Residue swaps in a minibinder against an Oceanospirillaceae dehydrogenase

A tryptophan, set beside a short glycine loop and a helical stretch rich in glutamate, distinguished the binding site on this dehydrogenase from Oceanospirillaceae. The starting binder was a 74-residue minibinder with two helices. All structures were modelled and all binding effects predicted from them, with nothing measured.

Target sequence: MTDFYTYHLNLMKLAYNNLIKQPPFNDPAISADDAEFLEQFEALTKGFEKNETWAYEEGQLILSRLVRAYPHLVHLVARDLFWLFGGDCLHHMADEELERFAELDEARAEAERKGEPFDYLSERTRRFN

Starting binder: MEELERLADRIEAPRNKANMTRKMLIRAIEKDDDDDEDIIDSIEGKSAILLFLLKRLERLMEEFEEAAEEEEEE

A model of the two together, with the target as the first chain:
């Protein structure tokens, strides 16, 4: 069973590990601006792991910066994270995809109200396949 | 569980996300710079998702009302 926070935390770690392997982040002469972005992304992952409230606002800003400054790398970040933080690319998503994410959030809220466990990974996989 | 209770529990998710999106929209507007198209694009994106969530809430409320009417008829 994979809960909501573990599922998204794993996606954030995966995204970070993929990003550091790509230009401009894999360049030994990395610019100060590019290095700052990586530091912000790493800090976001740590803040989210600690369930800190500021992480949700910062996550949106960081993903917006990714879309604007590194559009060639957007595909390395799961759409789940854009839904989670409400990033700028959401208005380009098909309504069907947005509805699946919304339904998943609604199902989780129902289960939490009833005090029932919610296997987020299994439910996400079922609804998107 | 009863259909009305199930629907009421589900409404919480889009309501909470809409409230968070609303707060983020206000903060983006407060940071607005006359020359910054990136902020304007962010405001448009947040507005679009807020509208999506409001439509979602409307559909859930209609299902709730329909379920309530069905119980009265039975």

At the start, the binder's first helix ran from target E110 and R113 past W83 to Q60 and E57. Its second helix reached from target R68 across L90 and L98 to E106. In each round a script applied several swaps to the working design, meaning the best binder so far, and the variant was compared with that design. All swaps were in the binder.

Round 1 tested M1R/E12V. Binder M1 had no lasting contact with the target, whereas E12 lay against target R113 in a salt bridge. The variant ranked far worse, and the starting design stayed. No reliable complex was predicted. Valine cannot pair with arginine's charge, which made the lost bridge a plausible cause, although M1R could have contributed.

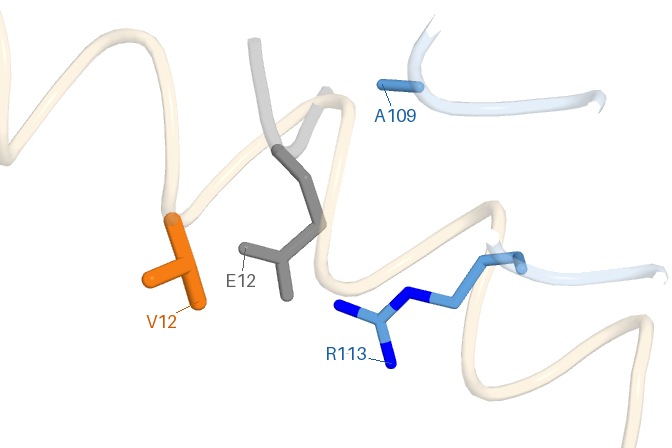
E12V overlaid on the earlier pose near target A109 and R113, with the old side chain gray, the new one orange and target residues blue. These views use one predicted model apiece and draw its polar contacts as dashes; the discussion ignores those that don't recur across predictions.

Round 2 introduced M24Q/G45Y. M24, in the first helix, rested on target Q60, and G45, in the second, grazed target H91. The predicted effect was positive, and the variant became the working design. Q24 kept the Q60 contact and hydrogen-bonded to the backbone of target F85. Y45 only brushed target D88, and binder F52 lost its packing on target W83. An amide can donate a hydrogen bond where methionine cannot, which may explain the gain, but neither swap was tested alone.

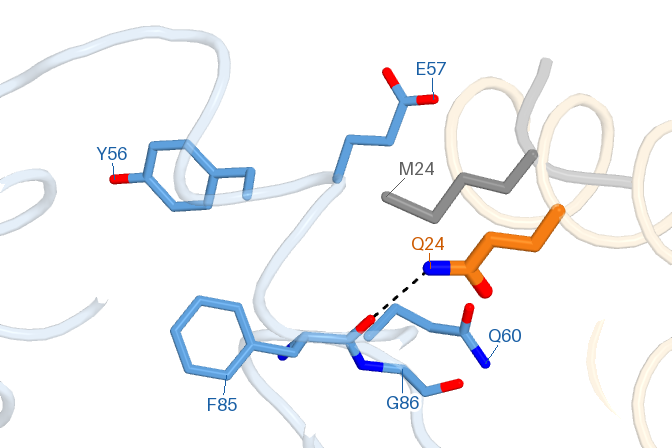
M24Q with target Y56, E57, Q60, F85 and G86.

Round 3 combined A8R/D9E/F52E/L53F. A8 made no steady contact, D9 lay against target E110 and R113 and bridged to the latter, F52 covered target L98, E99 and A102, and L53 skimmed target W83. The variant scored far below the working design and was dropped. It could not be placed on the target with confidence. F52E was the likeliest cause, since it replaced a ring on a partly hydrophobic patch with a negative charge beside E99.

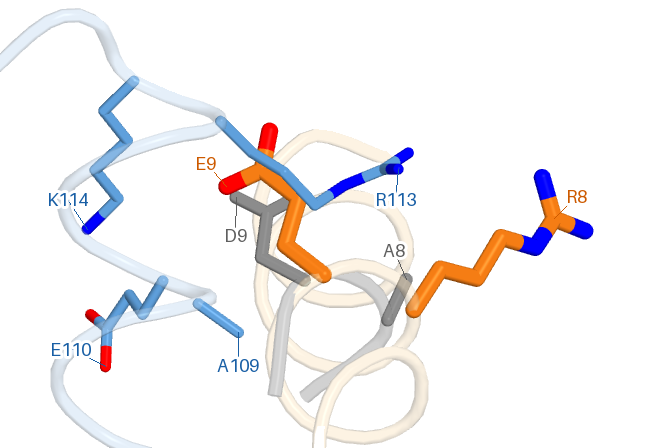
D9E and A8R overlaid on the earlier pose near target E110 and R113.

Round 4 tried E12D/R56A. E12 formed a salt bridge with target R113, while R56 touched target A102 and paired with E106. A large predicted loss followed, and neither swap was kept. The binding mode became uncertain. The shorter aspartate may have fallen short of R113, and alanine offered no charge to E106, so both helices could have lost an anchor.

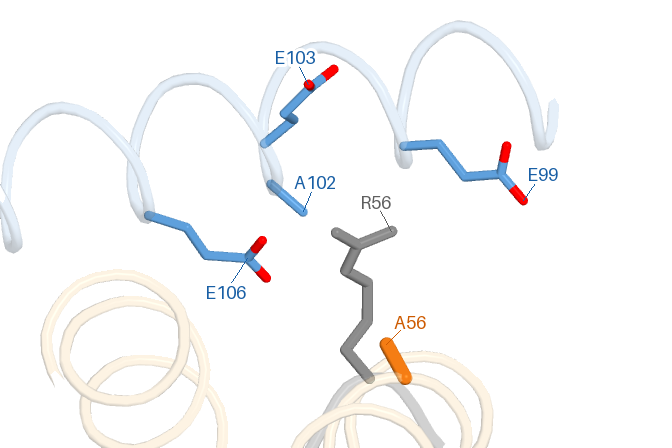
R56A overlaid on the earlier pose near target A102 and E106.

In round 5, D9A/M20Q changed the first helix. D9 contacted target E110 and bridged to R113, and M20 lightly touched target L84, F85 and G86. This variant scored above the working design and replaced it. A9 still lay against E110 and R113, so the bridge appeared dispensable, and Q20 hydrogen-bonded to the backbone of L84. A second glutamine reaching the target's main chain was a plausible source of the gain, though A9 might also have helped by favoring a helix and removing an acid near E110.

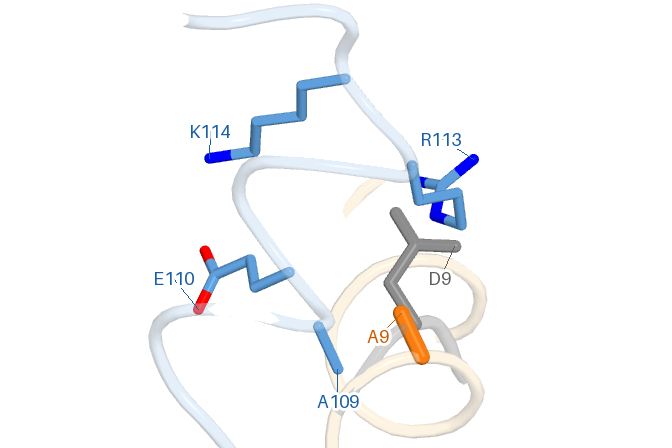
D9A with target A109, E110, R113 and K114.

Round 6 applied R10Y/L53I. R10 packed against target E106 and E110 and formed salt bridges with both, while L53 grazed target W83. The predicted effect was strongly negative, and the working design stood. Neither new residue held a target contact. Binder K17 also lost its hydrogen bond to target L84 and binder R56 its packing on E106, although binder R59 gained a bridge to target E99. Removing a positive charge from between two glutamates probably accounted for much of the loss.

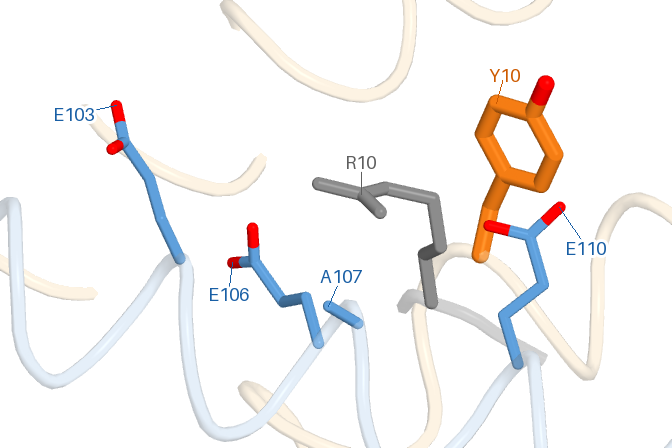
R10Y with target E103, E106, A107 and E110.

Round 7 brought together E5D/R10K/K46I/F52W. E5 brushed target R113, R10 bridged target E106 and E110, K46 paired with target D88, and F52 lay over target L98, E99 and A102. The variant ranked about level with the working design and was not adopted. D5 gained a bridge to R113, whereas K10 touched both glutamates without bridging them. I46 traded its charge pair for packing on target G87 and D88, and W52 covered the same patch as phenylalanine. Gains and losses may have cancelled.

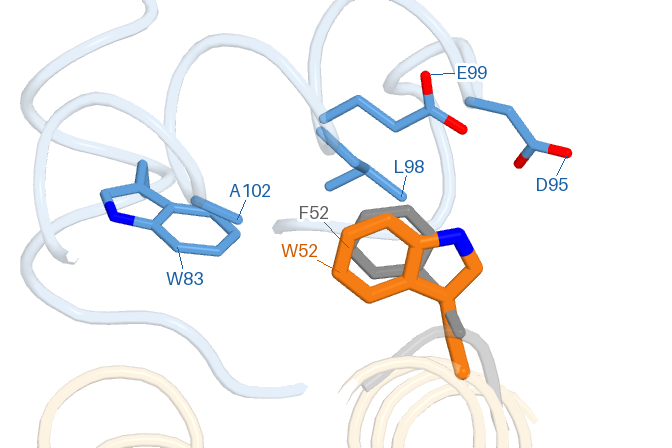
F52W with target W83, D95, L98, E99 and A102.

Round 8 tested A9T/R10Q/Q24E/L53M. A9 sat against target E110 and R113, R10 bridged target E106 and E110, Q24 touched target Q60 and bonded to the F85 backbone, and L53 skimmed target W83. The combination ranked far worse and was discarded. No dependable pose emerged. Glutamine lacks arginine's charge, and glutamate cannot donate a hydrogen bond to a backbone carbonyl, so R10Q and Q24E were both reasonable suspects.

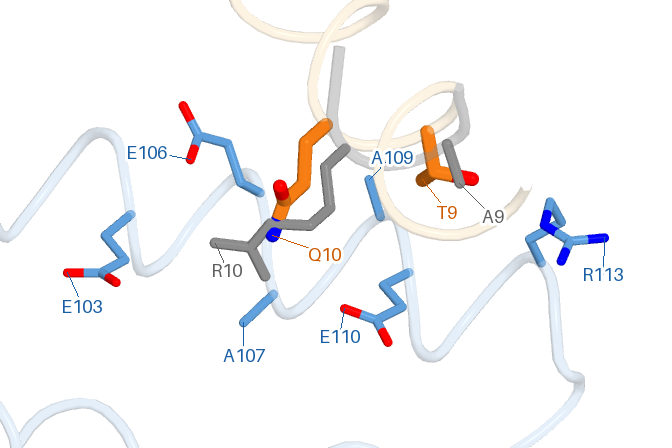
R10Q and A9T overlaid on the earlier pose near target E106, E110 and R113.

Round 9 made the swaps K17H/Q20A. K17 lay against target W83 and hydrogen-bonded to the backbone of W83 and L84, and Q20 also bonded to the L84 backbone. The result was a large predicted loss, leaving the working design unchanged. The variant's placement was unresolved. Histidine is shorter than lysine and mostly neutral, and alanine has no side-chain donor, so the pair probably dismantled these backbone bonds.

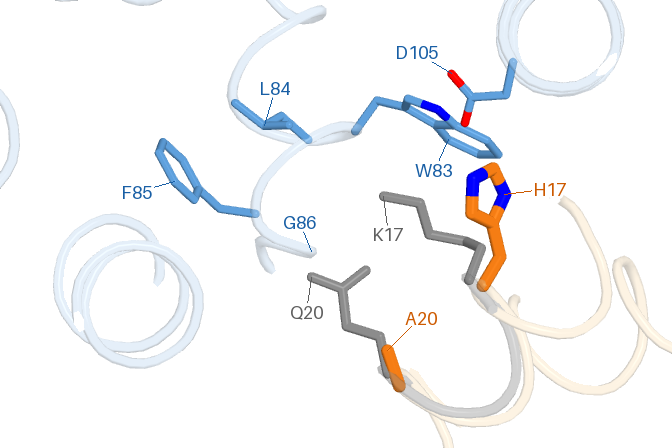
K17H and Q20A overlaid on the earlier pose near target W83, L84 and F85.

Round 10 examined Q20R/R56G. Q20 bonded to the backbone of target L84, and R56 contacted target A102 and bridged to E106. The variant scored far below the working design and was set aside, with no trustworthy complex to inspect. Glycine would remove the bridge and could loosen the second helix, while arginine may have been too bulky at position 20.

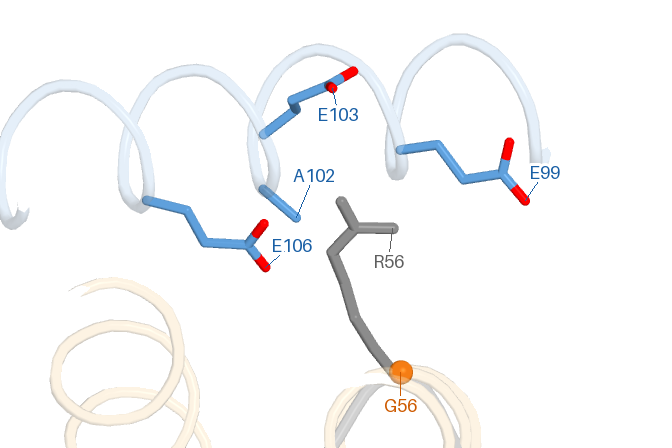
R56G overlaid on the earlier pose near target A102 and E106.

Round 11 paired R10K/L60F. R10 bridged target E106 and E110, and L60 only just reached E106. The predicted effect was strongly negative, so both swaps were dropped. K10 scarcely touched either glutamate, while F60 pressed against E106. New contacts elsewhere, including a bridge from binder R56 to target E99, did not compensate. Lysine again seemed a poor substitute for arginine's broad guanidinium group. Because R10K had been tolerated in round 7, however, either F60 added a penalty or that round's other swaps had offset one.

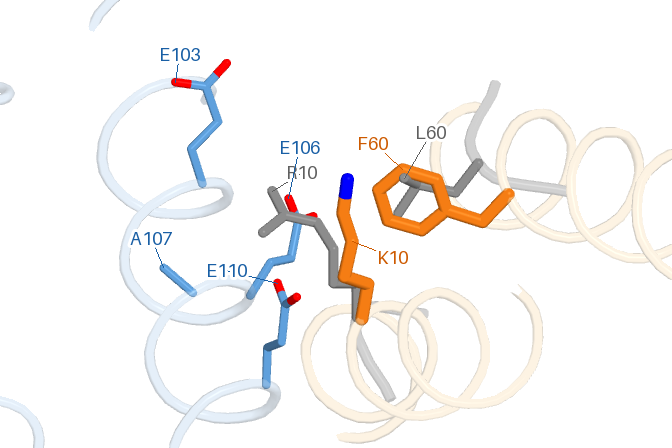
R10K and L60F with target E103, E106, A107 and E110.

Round 12 introduced E2K/F52M/L53V/R56E. E2 had no persistent contact, F52 covered target L98, E99 and A102, L53 grazed target W83, and R56 touched target A102 and paired with E106. The variant ranked far worse and was not retained. Its binding mode could not be assigned. R56E would turn attraction to E106 into repulsion, a likely cause, and losing the ring at position 52 may have added to it.

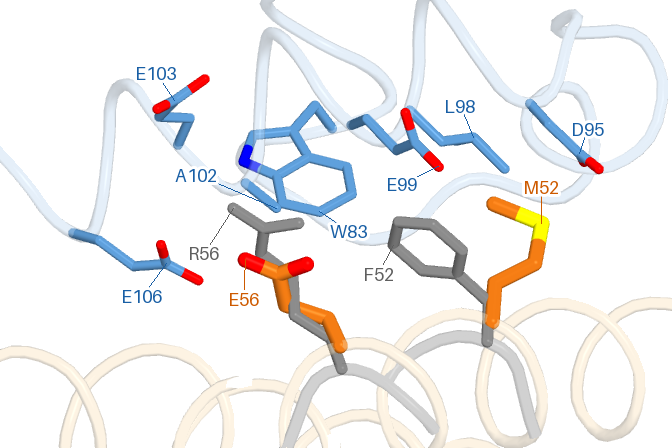
F52M and R56E overlaid on the earlier pose near target L98, E99, A102 and E106.

Round 13 combined D33E/K46I/A48D/F52W. D33, in the binder's loop, and A48 made no steady target contact. K46 bridged to target D88, and F52 rested on target L98, E99 and A102. A predicted gain made this the working design. I46 packed against target G87 and D88, W52 took over the phenylalanine's patch, and E33 and D48 remained without stable contacts. Binder Q20 and Q24 gained hydrogen bonds to the backbone of target F85 and G87, respectively. Binder R27 gained a bridge to target E58, while binder R56 lost its packing on target E106. Better packing by I46 and W52 may have seated the binder more closely. Both had appeared in round 7, where R10K could have masked a benefit, but a role for D33E or A48D was not excluded.

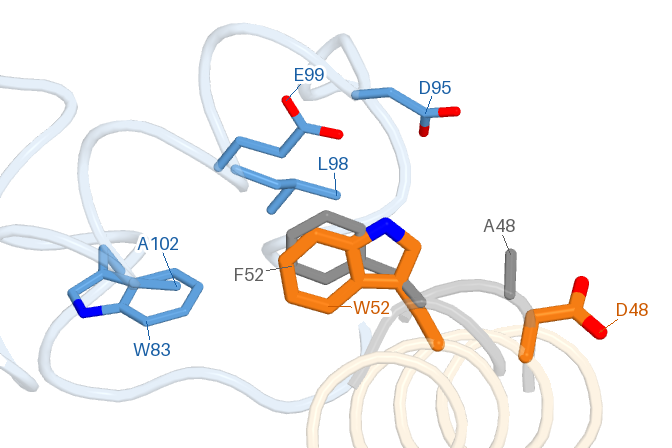
F52W and A48D with target W83, D95, L98, E99 and A102.

Round 14 tried R10T/I46F. R10 bridged target E106 and E110, and I46 lay against target G87 and D88. The variant scored far below the working design, which was kept. T10 touched E106 but formed neither bridge. F46 retained the isoleucine's partners, although binder S42 lost its packing on D88. The missing bridges were the likelier explanation, with crowding by the larger ring also possible.

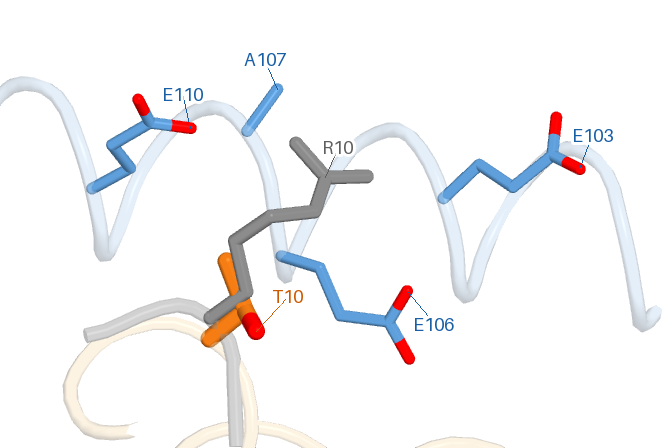
R10T with target E103, E106, A107 and E110.

Round 15 applied T21I/A28H at two first-helix positions that had no steady contact with the target. The predicted loss was large, and the swaps were discarded. No convincing pose was obtained, and the earlier contacts did not explain the result.

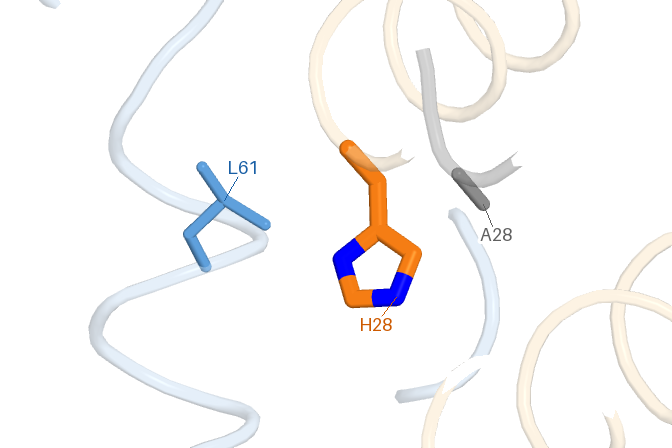
A28H overlaid on the earlier pose near target L61.

Round 16 tested K31T/Y45L. K31 brushed target L61, and Y45 by then packed against target D88 and H91. The variant ranked worse and was not adopted. T31 held no contact, while L45 kept both of the tyrosine's partners. An aromatic ring may have suited H91 better than leucine did, but the contacts changed too little to establish a cause.

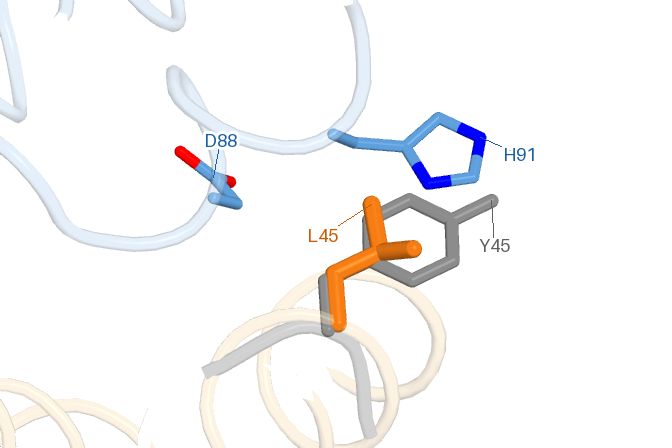
Y45L with target D88 and H91.

The best design overall came from round 13 and carried D9A/M20Q/M24Q/D33E/G45Y/K46I/A48D/F52W. It ranked far better than the start, and its interface was predicted with confidence.

Final binder: MEELERLAARIEAPRNKANQTRKQLIRAIEKDEDDDEDIIDSIEYISDILLWLLKRLERLMEEFEEAAEEEEEE

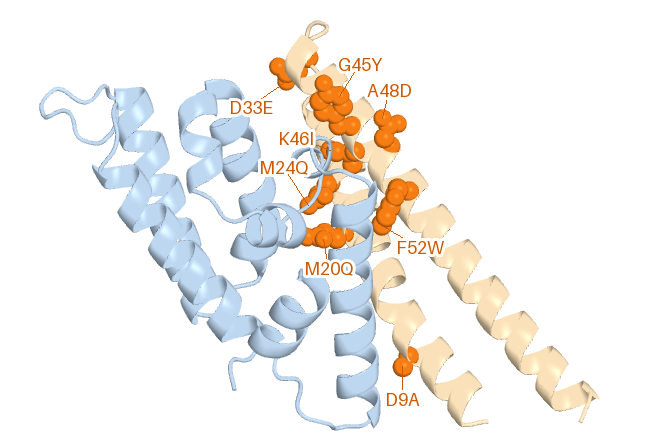
The whole final complex, with the target pale blue, the binder pale orange and side chains that differ from the start as orange spheres.

Because swaps always came in groups, the preferences at single positions remained inferences. The predictions favored charge pairing along the target's acidic helix, with arginine at binder position 10 for target E106 and E110, arginine at 56 for target E106, and glutamate at 12 for target R113. Alanine sufficed at position 9. Along the target backbone from W83 to G87, they favored long hydrogen-bond donors, namely lysine at binder position 17 and glutamine at 20 and 24. On the binder's second helix they favored packing groups: tyrosine at 45 against target D88 and H91, isoleucine at 46 against target G87 and D88, and a large aromatic at 52 over target L98, E99 and A102. The predictions argued against replacing either arginine, shortening E12, removing the backbone-binding donors, placing acids at binder positions 24, 52 or 56, and enlarging positions 21 and 28 together.